The starting design is a 116-residue nanobody that sits side-on against its target, a pyridoxamine 5'-phosphate oxidase putative domain-containing protein from Actinomycetota, using framework residues as well as all three CDRs. Nothing here has been measured: the structures and all effects on binding are computed predictions.

The target sequence, possibly one domain of the protein: MGIAPLSIPVEPHDIGQQLHDRPFSYLITVCDGRSHVVALVPEVDGAVLRFVSTGKTSRRDVEANPFVTVVWPPSETSEYSLIADGRATVNGEGLSIVVGRAVLHRPA

The starting nanobody: EVQLVESGGGLVQAGGSLRLSCAASGSIGRILKAGWYRQAPGKQRVVVASILGSGTASYSNSVKGRFTISRDNAKNTVYLQMNSLKPEDTAVYYCWLFSSSQELYWGQGTQVTVSS

Predicted starting complex, target first:
Amino acid sequence: MGIAPLSIPVEPHDIGQQLHDRPFSYLITVCDGRSHVVALVPEVDGAVLRFVSTGKTSRRDVEANPFVTVVWPPSETSEYSLIADGRATVNGEGLSIVVGRAVLHRPA
Amino acid sequence: EVQLVESGGGLVQAGGSLRLSCAASGSIGRILKAGWYRQAPGKQRVVVASILGSGTASYSNSVKGRFTISRDNAKNTVYLQMNSLKPEDTAVYYCWLFSSSQELYWGQGTQVTVSS
């Protein structure tokens, strides 16, 4: 095998299989062309990510724009990041995200 | 600088047990997620187990049913109970921990050697 792929699709329902060794994620929310990025750890249930608690800015952004991205950086066992795009709903002090698309990605 | 300190490694006969501990050298807040990976000589690093601060644990297929990860949130310590050890479990075991202070901490590793 020559060069490993830059990107490998991951079925949204299978994202939990990629997360055992990833310590944290970045949650990215966007409102009015401005991004907000925070390091958090979600719970995972199939294609659903649950952040039990987030800051006010993340929740406010989601109320205005529900499309979010979650990125898990490379780990000690993988050179790939996992990138998940989904639709978020505010749930109490946190967010629930239904993932629509996920990919493993590495630098070129 | 805060570091994680692993302990509990050593030499054990096949079929035996060891309990690894991983404790922070200073104040870290509370554990949001922690885990263990291992590396045998000449091999790639592989996942062993991870645990969320809530207590939800995950295991690699090679250790399911034999290893148990746990944590003590009051002591900010993570444990790996390793039962029914096999020679294939011989490796350096590394812990890691992500804390409520949004800091990621790494251990220096502890050797586990399982003789036949």
């Amino acid at each position: 095998m020559g060069i490993a792929p830059l990107s490998i699709p991951v079925e949204p329902h299978d994202i939990g299989q990629q997360l055992h060794d990833r310590p944290f994620s970045y949650l990215i929310t966007v409102c009015d062309g401005r991004s907000h990025v925070v390091a958090l750890v979600p719970e995972v249930d199939g294609a659903v990510l649950r952040f039990v608690s987030t800051g006010k800015t993340s929740r406010r952004d989601v109320e205005a724009n529900p499309f979010v991205t979650v990125v898990w950086p490379p780990s000690e066992t993988s050179e790939y990041s996992l990138i998940a795009d989904g639709r978020a709903t505010v749930n109490g002090e946190g967010l629930s995200i239904v993932v629509g698309r996920a990919v493993l990605h590495r630098p070129a | 600088e805060v570091q994680l300190v692993e302990s509990g490694g050593g030499l054990v006969q096949a079929g035996g047990s060891l309990r690894l501990s991983c404790a922070a050298s200073g104040s870290i807040g509370r554990i949001l997620k922690a885990g263990w990976y291992r590396q045998a000589p000449g091999k790639q690093r592989v996942v062993v187990a991870s645990i969320l601060g809530s207590g939800t644990a995950s295991y690699s297929n090679s250790v399911k049913g034999r290893f148990t990860i746990s944590r003590d949130n009051a002591k900010n310590t993570v444990y790996l109970q390793m039962n029914s050890l096999k020679p294939e479990d011989t490796a350096v075991y590394y812990c890691w921990l992500f804390s409520s202070s949004q800091e990621l901490y790494w251990g220096q590793g502890t050797q586990v050697t399982v003789s036949s």

Numbering runs sequentially along each chain, with no antibody scheme. The site centres on the target's H20 to F24 loop. Binder K33, S50 and S58 hydrogen-bond in and beside it, while W96, F98 and L104 gather around target P23. To one side, the binder reaches target A39 and V41. To the other, framework Y37, R45 and W106 surround target E76, with R45 forming a salt bridge, and binder V47 rests on target D21 and T77.

The first design combines K33W and W96F. K33 hydrogen-bonds to the backbone of target L19 and R22 and lies against P23 and V41, while W96 rests on target D21 and P23. Predicted recognition of the target is far poorer than at the start, and the binder cannot be placed reliably. Tryptophan probably cannot reproduce the lysine's hydrogen bonds, though the smaller ring at 96 may also cost something.

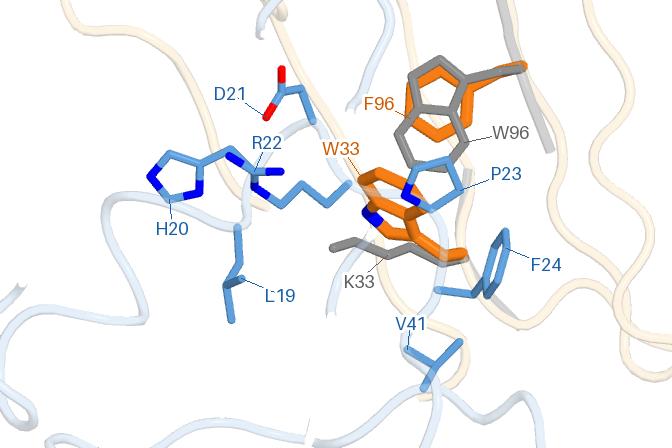
K33W and W96F overlaid on the earlier pose near target L19 to F24, with old side chains gray, new ones orange and target residues blue. Here and below, any dashes link polar atoms that lie close in one sampled model; some don't hold up in repeat predictions, and the text doesn't count them.

Next come K33E, at that same backbone-binding lysine, and Q102F, at a glutamine that hydrogen-bonds to the backbone of target A39. Applied to the starting design, the pair is predicted to disfavor binding strongly. No dependable complex emerges, and I suspect a carboxylate is unwelcome among backbone carbonyls that suit an ammonium group.

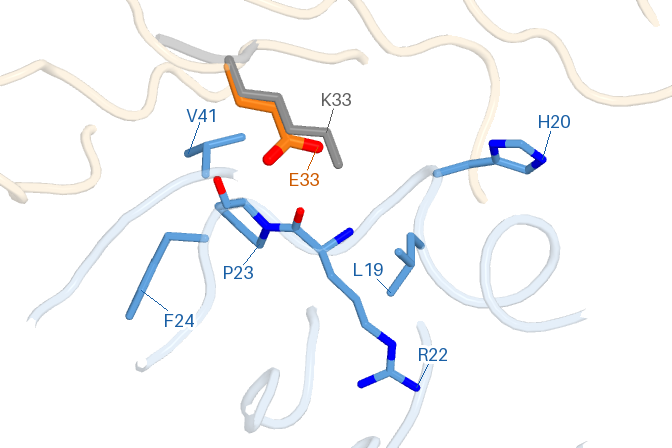
K33E on the earlier pose, beside target L19, R22 and P23.

S50E and S54D both alter CDR2, where S50 hydrogen-bonds to the backbone of target H20 and S54 grazes target E43. This variant is expected to bind far less avidly than the starting design. Its position is uncertain, but glutamate may be too long for the serine's place, and both acids could be repelled by target D21 or E43.

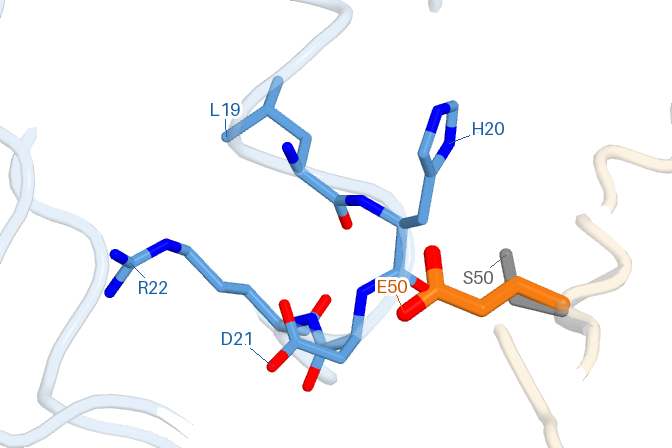
S50E on the earlier pose, with target L19 to R22.

Another design pairs S54R, at the edge of target E43, with F98W, at a ring lying on target P23, F24 and V41. The computed effect is to reduce binding sharply. With no trustworthy geometry, I can only suggest that the indole overfills a space suited to phenylalanine.

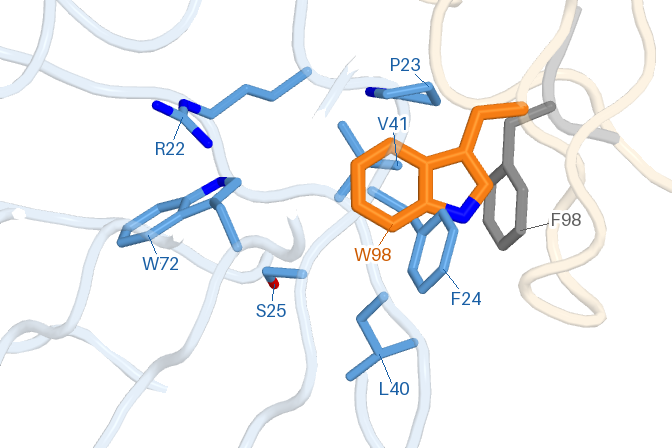
F98W on the earlier pose, among target P23, F24 and V41.

K33I with F98W changes two side chains that share target P23 and V41. Modelled recognition is much poorer than in the starting design, with no settled arrangement. Isoleucine keeps hydrocarbon surface but has no side-chain donor, which may matter, although F98W could account for the loss by itself.

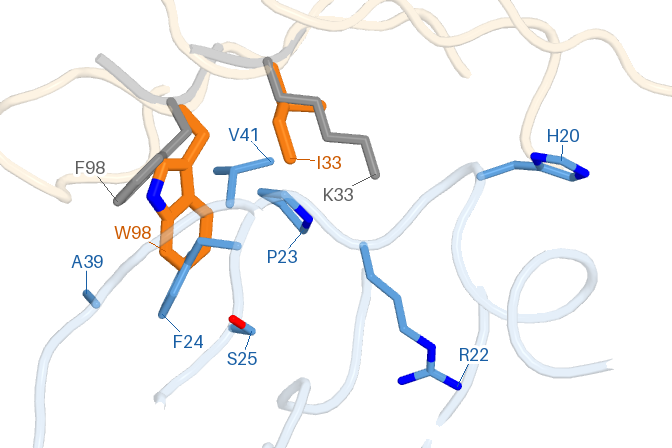
K33I and F98W on the earlier pose, around target P23 and V41.

R30S and L32D lie in CDR1, where R30 has no lasting contact with the target and L32 only brushes target V41. Together they are predicted to favor binding, and this becomes the working design. S30 still makes no regular contact and D32 still only brushes V41, but binder L104 now also lies against target F24. The replaced residues' contacts do not explain the gain; a shift in loop conformation or charge might.

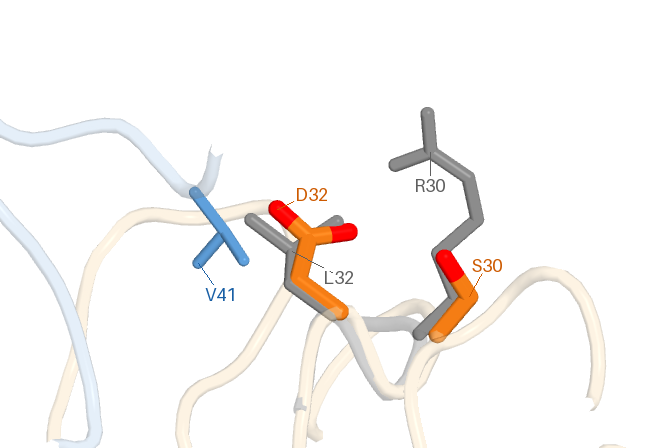
R30S and L32D, shown with target V41.

On that background, S54K replaces a serine now hydrogen-bonded to target E43, and Y59S a tyrosine that skims target H20. The variant is predicted to bind much less avidly than the working design and has no reliable placement. Lysine might have paired with E43, but perhaps this turn needs the short hydroxyl.

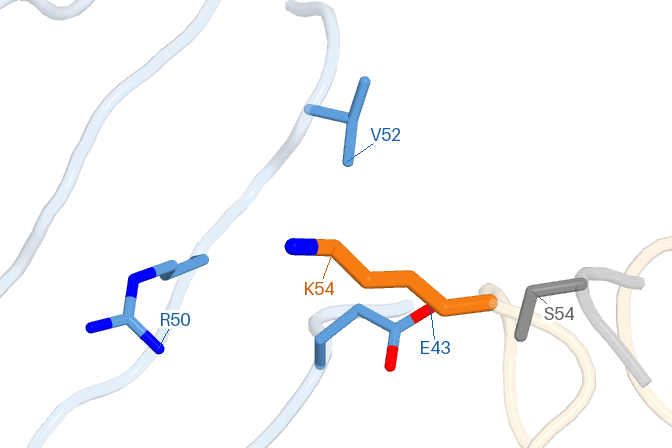
S54K on the earlier pose, near target E43, R50 and V52.

The next replacements are L52M and F98L. L52 lightly touches target V41 and E43, and F98 covers target P23, F24, A39 and V41. Their expected effect is a large reduction in binding, and the complex is poorly defined. Since designs with larger and smaller side chains at 98 both fare badly, phenylalanine's shape may be important, though neither change is tested alone.

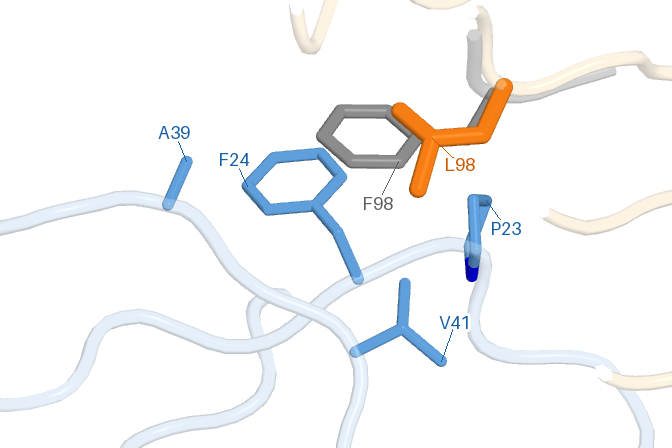
F98L on the earlier pose, with target P23, F24, A39 and V41.

K33V and W96D revisit the lysine holding the target's backbone and the tryptophan on target D21 and P23. Predicted recognition falls far below that of the working design. No contacts can be assigned, but valine cannot supply the lysine's bonds, and aspartate would presumably face the like charge of target D21.

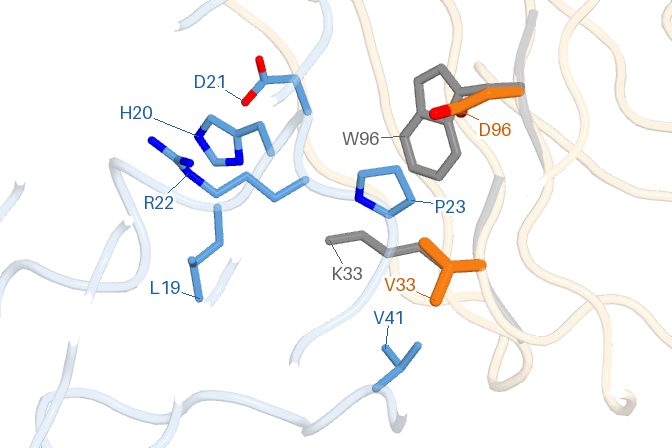
K33V and W96D on the earlier pose, along target L19 to P23.

L52R and S54G change the leucine bordering target V41 and E43 and the serine bonded to E43. Applied to the working design, they are predicted to disfavor binding heavily, leaving its orientation unresolved. Glycine gives up the hydroxyl and may loosen the turn, and a positive charge near E43 apparently does not compensate.

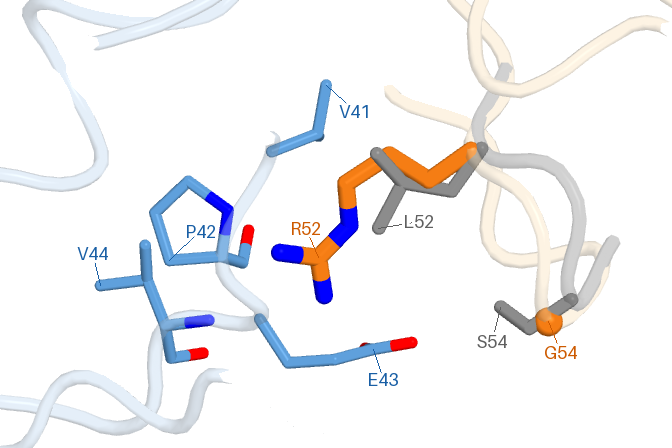
L52R and S54G on the earlier pose, beside target V41 to V44.

L52Y changes that same lightly engaged leucine, along with S58N at a serine now resting on target H20. This variant is predicted to bind more avidly than the working design, and both replacements carry forward. Y52 lies properly against target V41 and E43, and N58 stays on H20, although binder F98 loses its contact with target P23. The broad ring plausibly fills space that leucine leaves open, but N58 may share the credit.

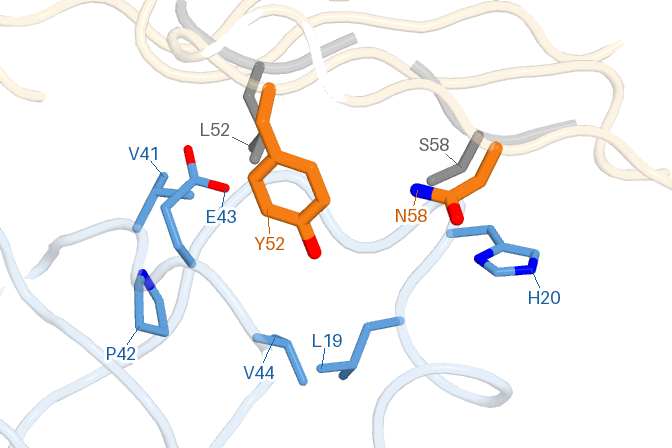
L52Y and S58N, with target H20, V41 and E43.

Then come D32W and Q102F. By now D32 sits against target V41, and Q102 just reaches target V38, A39 and L40. The predicted result is greatly reduced binding, without a credible docked structure. These peripheral positions may have little room for large aromatic groups, despite their hydrophobic neighbours.

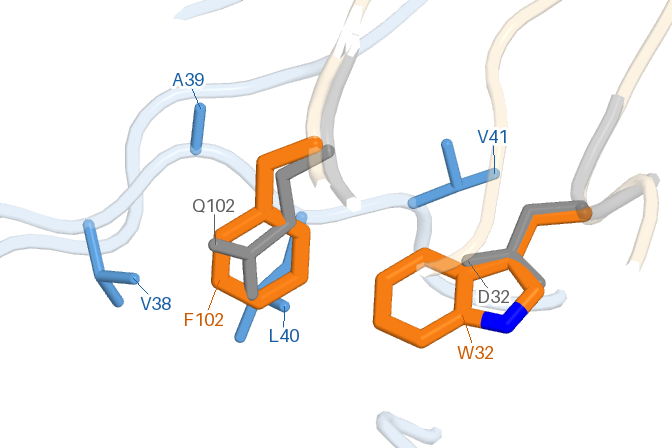
D32W and Q102F on the earlier pose, along target V38 to V41.

D32T alters the same contact with target V41, while G53R adds a side chain where there is no persistent contact. Computed recognition is far poorer than in the working design. T32 only grazes V41, R53 scarcely reaches target E43, and binder L104 comes off target F24. Losing either the aspartate or the glycine's backbone freedom could change how the binder seats.

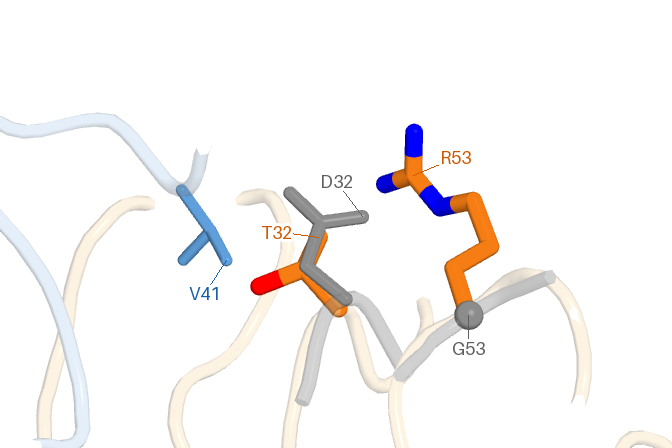
D32T and G53R, shown with target V41.

In K33E with F98W, the outgoing lysine bonds to target L19 and R22, and the phenylalanine lies on target F24, A39 and V41. The combination is predicted to disfavor binding severely and yields no clear binding mode. Each replacement has appeared in a poor design already, and lost hydrogen bonds and crowding remain plausible causes.

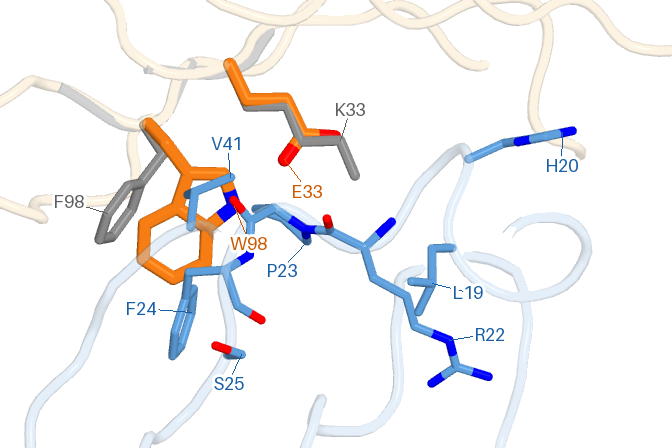
K33E and F98W on the earlier pose, near target L19, R22, F24 and V41.

S54Y and W96V replace the serine bonded to target E43 and the tryptophan over target D21 and P23. The variant is expected to bind far less avidly than the working design. Its placement is doubtful, but valine would cover much less of the loop, and tyrosine probably puts its hydroxyl too far out.

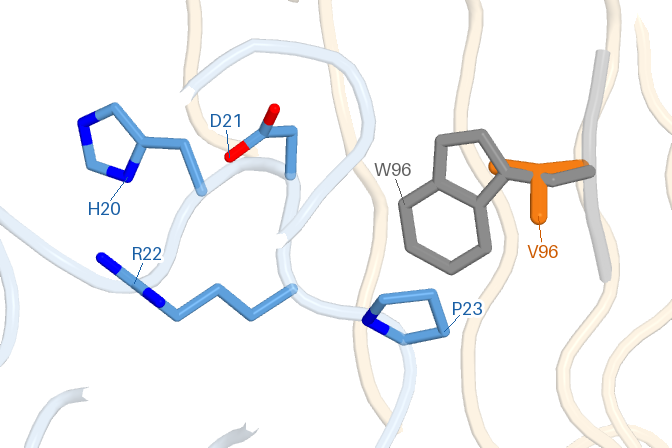
W96V on the earlier pose, facing target H20 to P23.

K33I and S50N both involve hydrogen bonds to the target's backbone, at L19 and R22 for the lysine and H20 for the serine. Their modelled effect is a steep drop in binding, with no contacts I would trust. Asparagine can donate a hydrogen bond, but perhaps not with serine's geometry, and the isoleucine side chain offers none.

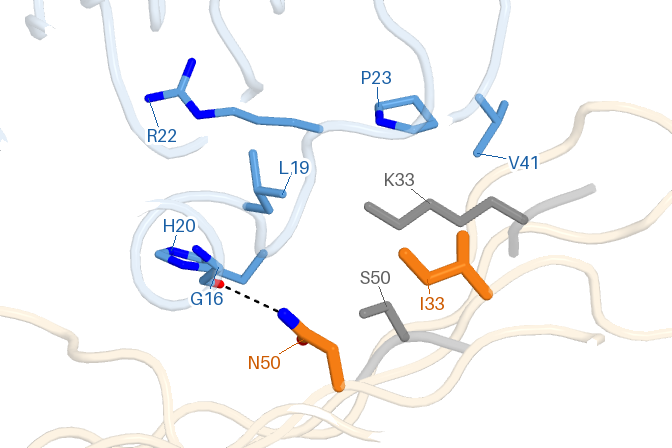
K33I and S50N, with target L19, H20 and R22.

K33A trims the same lysine, and Y59R replaces a tyrosine that now makes no regular target contact. Predicted recognition is much poorer than in the working design, and no convincing complex forms. The lysine is the likelier cause, since every design lacking it fares badly, whatever the accompanying replacement.

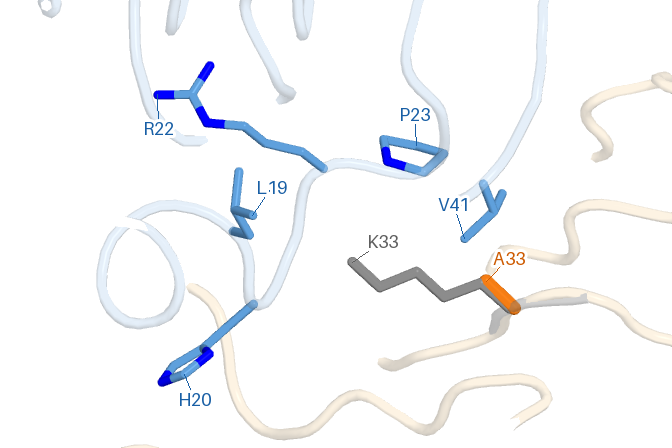
K33A on the earlier pose, near target L19, R22, P23 and V41.

N58Y and Y59S change neighbours, the asparagine lying on target H20 and the tyrosine without a steady partner. Applied to the working design, they are predicted to favor binding, and both are kept. Y58 remains on H20, while S59 stays unengaged. An aromatic ring may give the histidine a broader surface. Y59S also appears in the poor design with S54K, so it does not guarantee a gain.

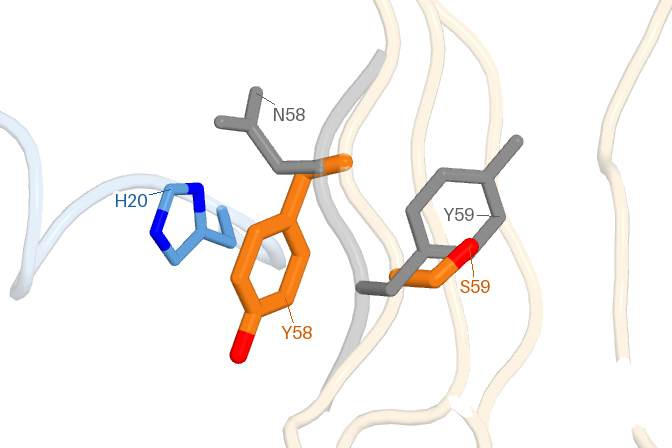
N58Y and Y59S, shown with target H20.

This is the best design overall, carrying R30S, L32D, L52Y, S58Y and Y59S. It is predicted to bind far better than the start, and its interface is modelled with confidence.

Its sequence: EVQLVESGGGLVQAGGSLRLSCAASGSIGSIDKAGWYRQAPGKQRVVVASIYGSGTAYSSNSVKGRFTISRDNAKNTVYLQMNSLKPEDTAVYYCWLFSSSQELYWGQGTQVTVSS

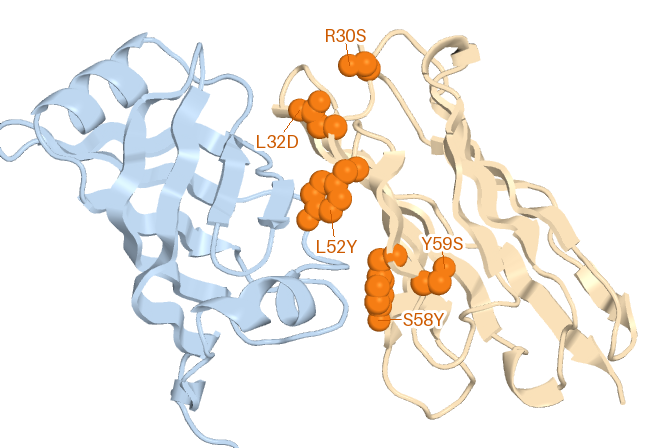
The final complex, with the target pale blue, the binder pale orange and side chains that differ from the start as orange spheres.

The predictions favor a binder that holds the backbone of target L19 to R22 with lysine at 33 and serine at 50. Around these they favor broad nonpolar surfaces: W96 on target D21 and P23, F98 on target F24, A39 and V41, and L104 on target P23 and F24. Framework Y37, R45 and W106 stay around target E76, and V47 on target D21 and T77, though none of these four is varied.

The predicted gains come at the rim, in designs with aspartate at 32 beside target V41, tyrosine at 52 over target V41 and E43, and tyrosine at 58 on target H20, while serine stays at 54 to bond with target E43. The predictions argue against replacing K33, shrinking W96, resizing F98, exchanging S50 or S54, or putting phenylalanine at 102. Because replacements always come in pairs, each preference is an inference, firmest at binder positions 33 and 54, where many different side chains give the same answer.